Mutating a nanobody against a Haloferuviridae endonuclease

The target is an endonuclease from unclassified Haloferuviridae, or possibly one domain of it: MTDKANRVYHSWLQSLSQAGWNADKVDSIKFNHGSETAKHQHAKVATAHILRNAGYRIDTEVTHPERGEIDVIAIPTKESQEPFAVELETSPTPETTQDKLERYYDGTPFVECYVVNLSKVGTDVIEMRKDIQMQL

The starting nanobody, numbered sequentially rather than by an antibody scheme, is: QVQLQESGGGLVQAGGSLRLSCAASGSDSVIDIMGWYRQAPGKQRELVAHSKIGKPIVYADSVKGRFTISRDNAKNTVYLQMNSLKPEDTAVYYCNAILKGPLNADEEYWGQGTQVTVSS

All structures and effects described here come from computation, not from experiment.

The predicted effect of D28E on binding is strongly negative. In the starting design, our first reference, D28 of CDR1 forms a salt bridge with target K120, hydrogen-bonds to N117, rests against P92 and N117, and pairs backbone to backbone with T93. With glutamate there is no reliable pose to inspect. Since the charge is the same, the extra methylene is presumably the trouble.

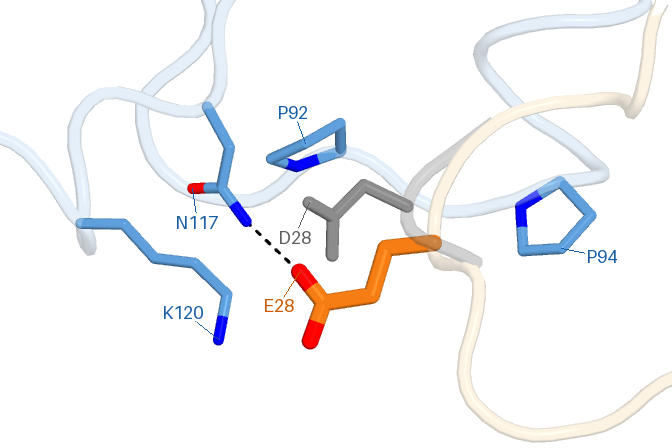
D28E, with the old side chain in gray, the new one in orange, and target P92, P94, N117 and K120 in blue. The close-ups each come from a single predicted structure, whose polar contacts are dashed; the description keeps to bonds found in a majority of the models.

The S29I mutant, one step along CDR1, is a predicted regression from the reference. Serine lies against target V115, and isoleucine reaches P92 as well, but binder D28 stops packing against target N117. The larger side chain may be gaining its contact at its neighbor's expense, and S29 stays.

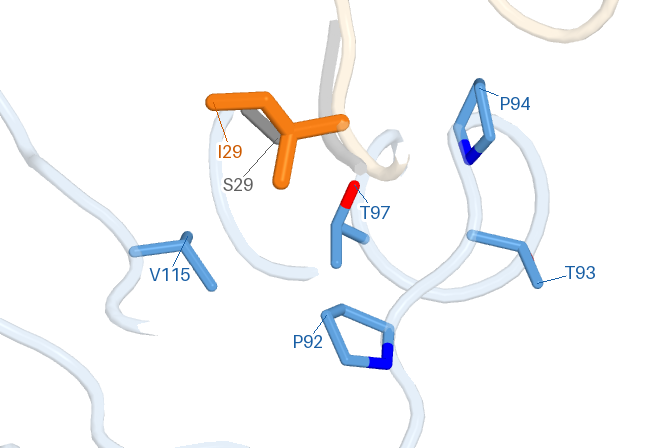
S29I among target P92, T93, P94, T97 and V115.

Set against the reference, D32S is predicted to bind more strongly. This CDR1 aspartate sits close to target E112, putting two negative charges side by side. Serine is neutral and only grazes E112, so the gain probably comes from relieving repulsion. D32S is carried into the new reference.

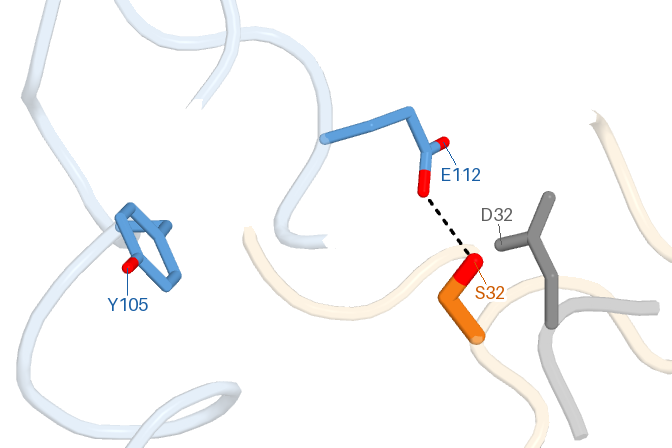
D32S beside target Y105 and E112.

Should the binder also carry P102V, in CDR3, its affinity is expected to rise. Valine meets the same hydrophobic target residues as proline, F84, Y114 and L136, and adds a backbone hydrogen bond with L136. Binder L103 trades target A54 for Q133, and binder K52 loses its salt bridge to target E112. Replacing proline frees both the backbone and its amide, which may help the loop settle, though the gain cannot be assigned to any one contact. The reference now has D32S and P102V.

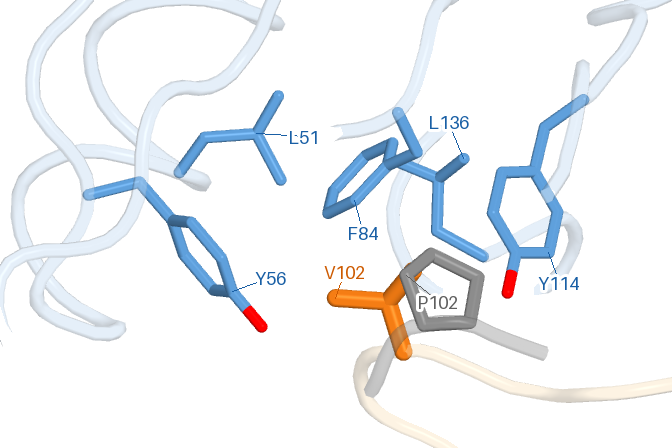
P102V among target L51, Y56, F84, Y114 and L136.

Computed affinity following S29R turns out far lower. Arginine gives up serine's contact with target V115 and finds no lasting partner. Next door, D28 loses its backbone bond to target T93 and its packing on N117, and a new contact between binder K100 and target E112 does not compensate. Again, bulk at position 29 seems to unsettle CDR1.

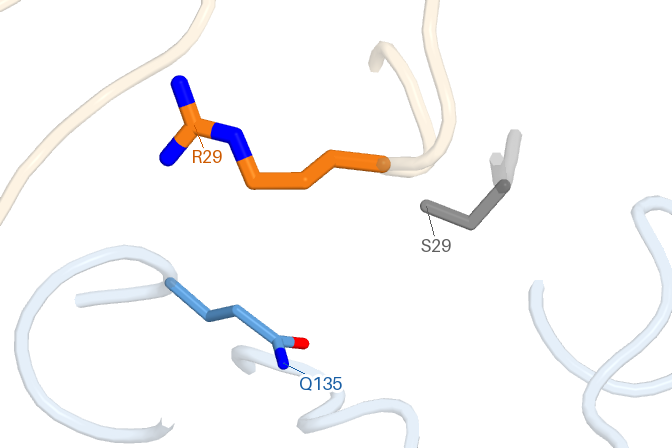
S29R near target Q135, with the old binder laid onto the new pose.

The effect of D28T on modelled binding is negative. Threonine keeps the backbone bond with target T93 and touches P92, but the salt bridge to K120 goes, along with the hydrogen bond and packing at N117. That suggests the carboxylate itself matters, beyond the backbone pairing.

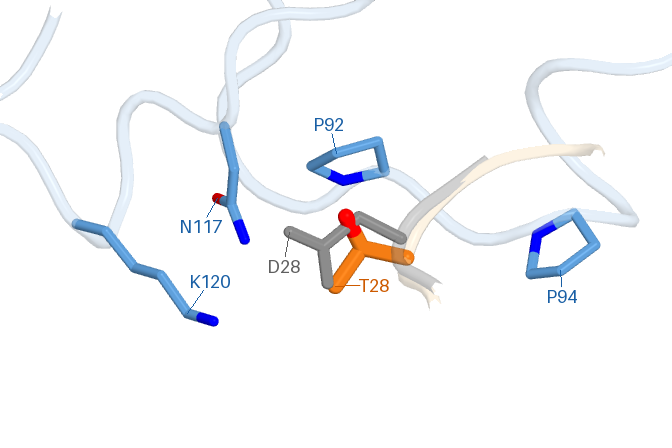
D28T with target P92, P94, N117 and K120.

With V102Y, the prediction is a step back from the reference. Tyrosine retains valine's contacts and extends to target Y56. Elsewhere, binder V30, K52 and I53 gain interactions with target T97, E112 and E102 respectively, while binder N104 no longer packs against target L136. These contacts do not explain the decline, although the ring may be too large or too polar at its tip for the site.

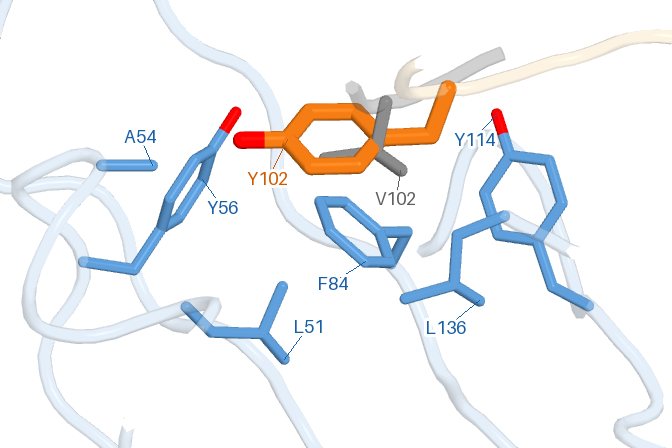
V102Y among target L51, A54, Y56, F84, Y114 and L136.

V102I and the reference are about equivalent in predicted binding. Isoleucine sits against target F84, Y114 and L136 as valine does, with the same backbone bond to L136. The patch appears to accept one more carbon without rewarding it, so valine remains.

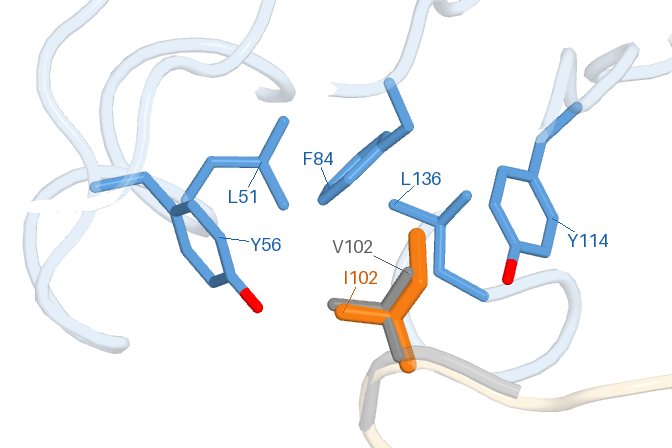
V102I with target L51, Y56, F84, Y114 and L136.

Should the binder carry D28S, its affinity is expected to fall. Serine keeps hydrogen bonds to target N117 and the T93 backbone, and touches P92, but lacks the packing on N117 and the salt bridge to K120. A hydrogen bond to N117 is apparently not enough, which points to the charge pair as an important part of what aspartate provides.

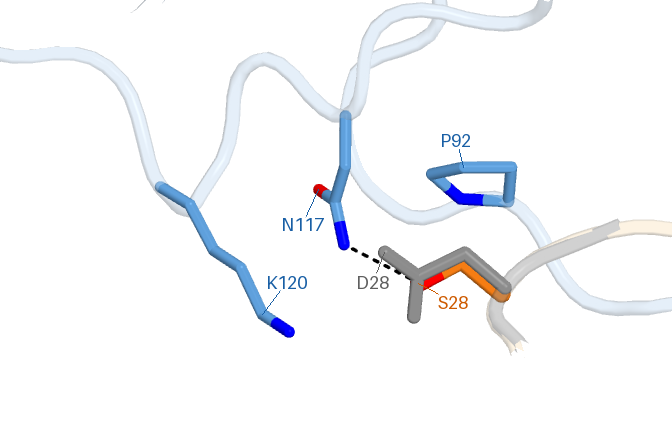
D28S beside target P92, N117 and K120.

Predicted affinity after V102L is essentially unchanged. Leucine covers target F84, Y114 and L136 and adds Y56, but the backbone bond with L136 is absent. Either the extra packing offsets that loss, or the bond matters less than having an aliphatic side chain here. The reference keeps valine.

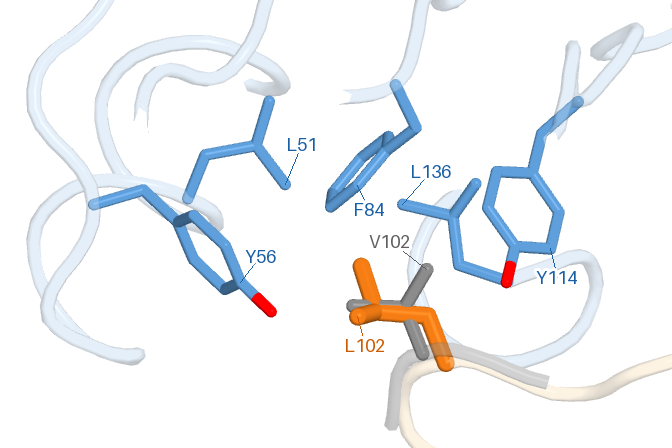
V102L among target L51, Y56, F84, Y114 and L136.

The predicted effect of S29I, now on top of D32S and P102V, is again negative. Isoleucine adds target P92 and T97 to the V115 contact, binder V30 also engages T97, and binder K52 regains its salt bridge to target E112. However, binder D28 once more loses its packing on target N117, and binder S32 loses the hydrogen bond it makes to E112 in the current reference. The recurring disturbance of D28 is a plausible cause.

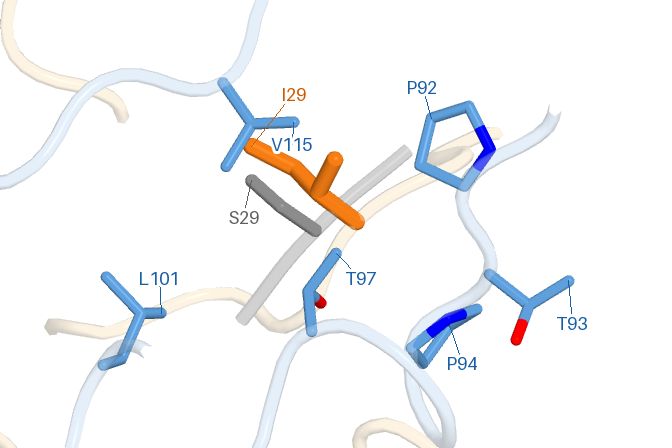
S29I with target P92, T93, P94, T97, L101 and V115.

The I33M mutant shows no real change from the reference in modelled binding. Neither isoleucine nor methionine at this CDR1 position makes a persistent contact with the target, so there is probably little at stake for the interface. The mutation is not kept.

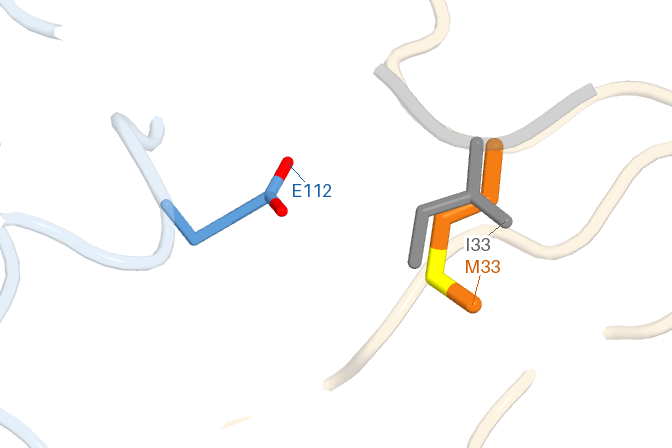
I33M and target E112.

Compared with the reference, S32T is predicted to be about equivalent. Serine hydrogen-bonds to target E112, whereas threonine merely brushes E112 and Y105. Losing that bond costs little, which supports the idea that the earlier gain here came from removing a negative charge. Serine stays.

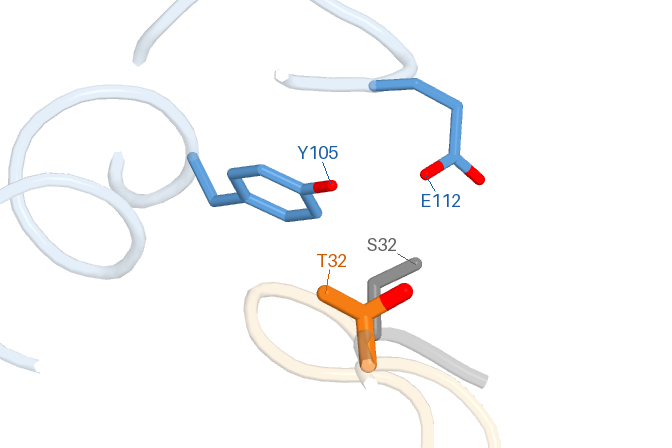
S32T beside target Y105 and E112.

If the binder carries D28Y, its affinity is expected to fall sharply. Tyrosine spreads over target P92, T93, P94, T97 and V115 but makes none of aspartate's polar bonds, and the binder shifts its pose. Binder S29 leaves target V115, and binder V30 leaves P94 and Q98. New interactions from binder K55, A74 and K100 to target E82, E102 and Y114, respectively, do not make up for it. The ring seems to fit only by displacing the loop.

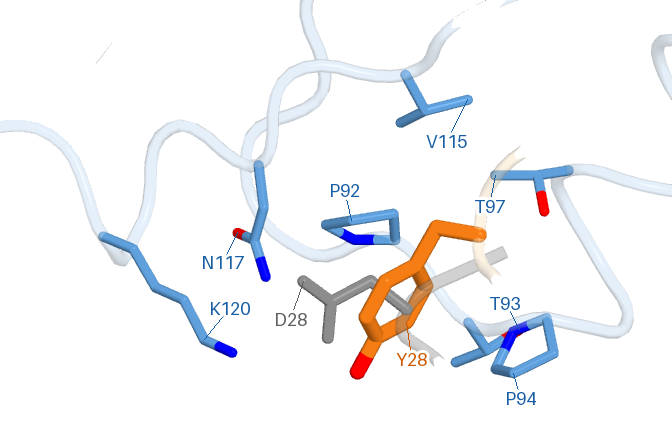
D28Y among target P92, T93, P94, T97, V115, N117 and K120.

Computed affinity following D28I turns out much lower. Isoleucine preserves the backbone bond with target T93 and lies against P92, V115 and N117, while binder K100 picks up target E112. But a hydrocarbon side chain can neither hydrogen-bond to N117 nor pair with K120, and nonpolar contact looks like a poor substitute for those interactions.

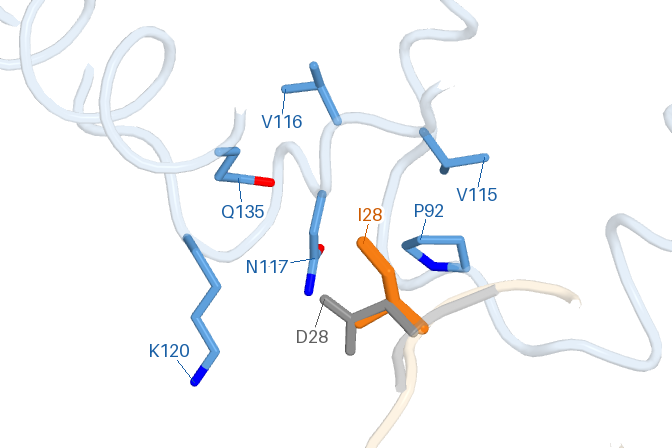
D28I with target P92, V115, V116, N117, K120 and Q135.

V102T has a negative effect on predicted binding. Threonine has nearly valine's shape and keeps its contacts with target F84, Y114 and L136, backbone bond included, while binder K100 gains a contact with target E112. The contacts alone thus give no reason for the loss. The likely cost is chemical, since a hydroxyl replaces a methyl group in hydrophobic surroundings.

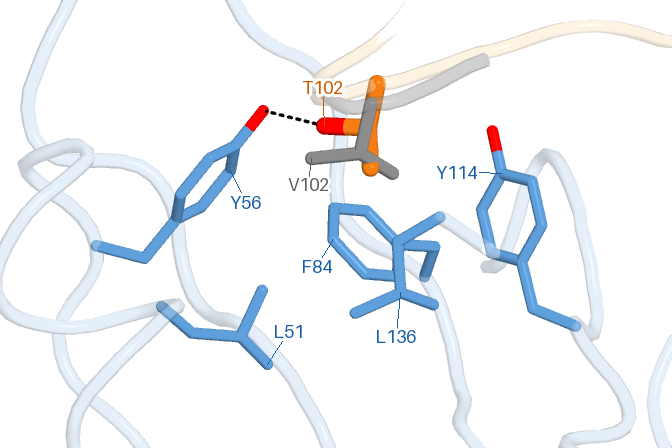
V102T among target L51, Y56, F84, Y114 and L136.

The G101R mutant, in CDR3, is a predicted improvement on the reference. Glycine hardly reaches target Y114 and L136, whereas arginine lies against L136 and hydrogen-bonds to the backbone of M134. Its aliphatic stem and hydrogen-bonding tip plausibly suit this end of the target chain, and no salt bridge is seen. G101R joins the reference.

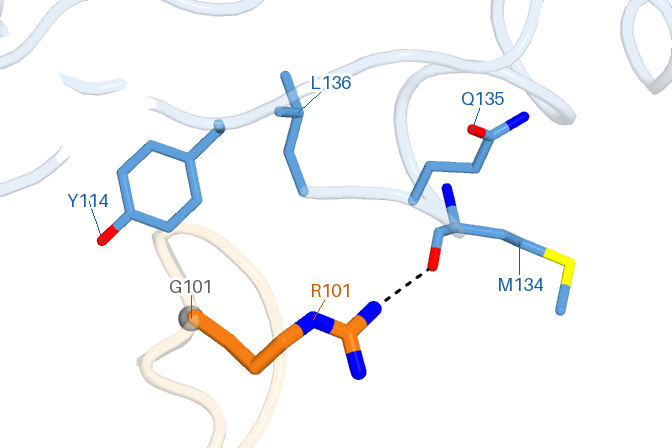
G101R with target Y114, M134, Q135 and L136.

Against this reference, I53L comes out about equivalent in predicted binding. Both isomers at this CDR2 position rest on target Y105, suggesting that the ring is indifferent to where its aliphatic partner branches. Isoleucine is retained.

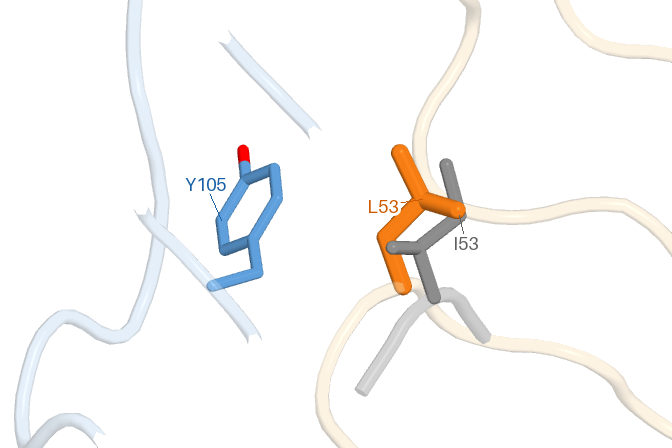
I53L beside target Y105.

The best design overall carries D32S, G101R and P102V. It has a confidently modelled interface and is predicted to bind far better than the starting nanobody. Its sequence is: QVQLQESGGGLVQAGGSLRLSCAASGSDSVISIMGWYRQAPGKQRELVAHSKIGKPIVYADSVKGRFTISRDNAKNTVYLQMNSLKPEDTAVYYCNAILKRVLNADEEYWGQGTQVTVSS

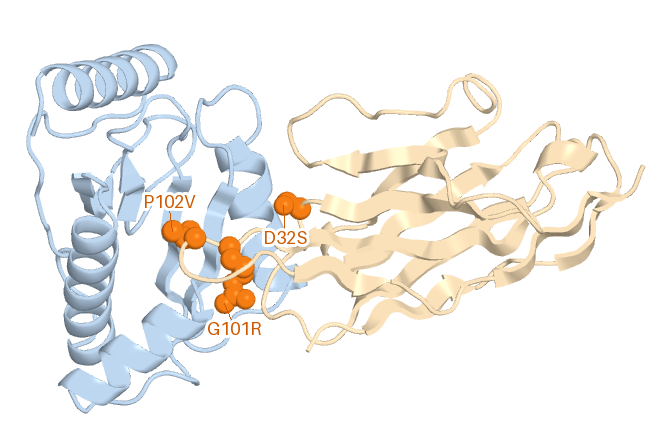
The whole final complex, with the target in pale blue, the binder in pale orange, and the side chains from D32S, G101R and P102V as orange spheres.

The predictions favor a binder that holds this target mainly through CDR1 and CDR3. In CDR1 they favor aspartate at 28, apparently for having both the charge and the length to engage target K120 and N117. Small polar replacements fare worse, and glutamate, isoleucine and tyrosine far worse. Position 29 does best as serine, probably because larger residues disturb D28, and position 32, facing target E112, prefers a neutral serine or threonine to aspartate. Binder V30 lies against target P94, Q98 and L101, and framework residues N73, A74 and N76 add contacts nearby, though none of these four is tested by mutation. In CDR2, either isoleucine or leucine at 53 serves against target Y105.

In CDR3, the predictions favor arginine over glycine at 101 and a medium aliphatic residue at 102, whether valine, isoleucine or leucine, against target F84, Y114 and L136. Proline, threonine and tyrosine all do less well there. Binder L103 and N104, also untested, continue the hold on the end of the target chain at Q133 and L136. The things to avoid are a negative charge beside target E112, a polar group in the hydrophobic patch, and bulk in CDR1 that adds contacts while disrupting those of D28.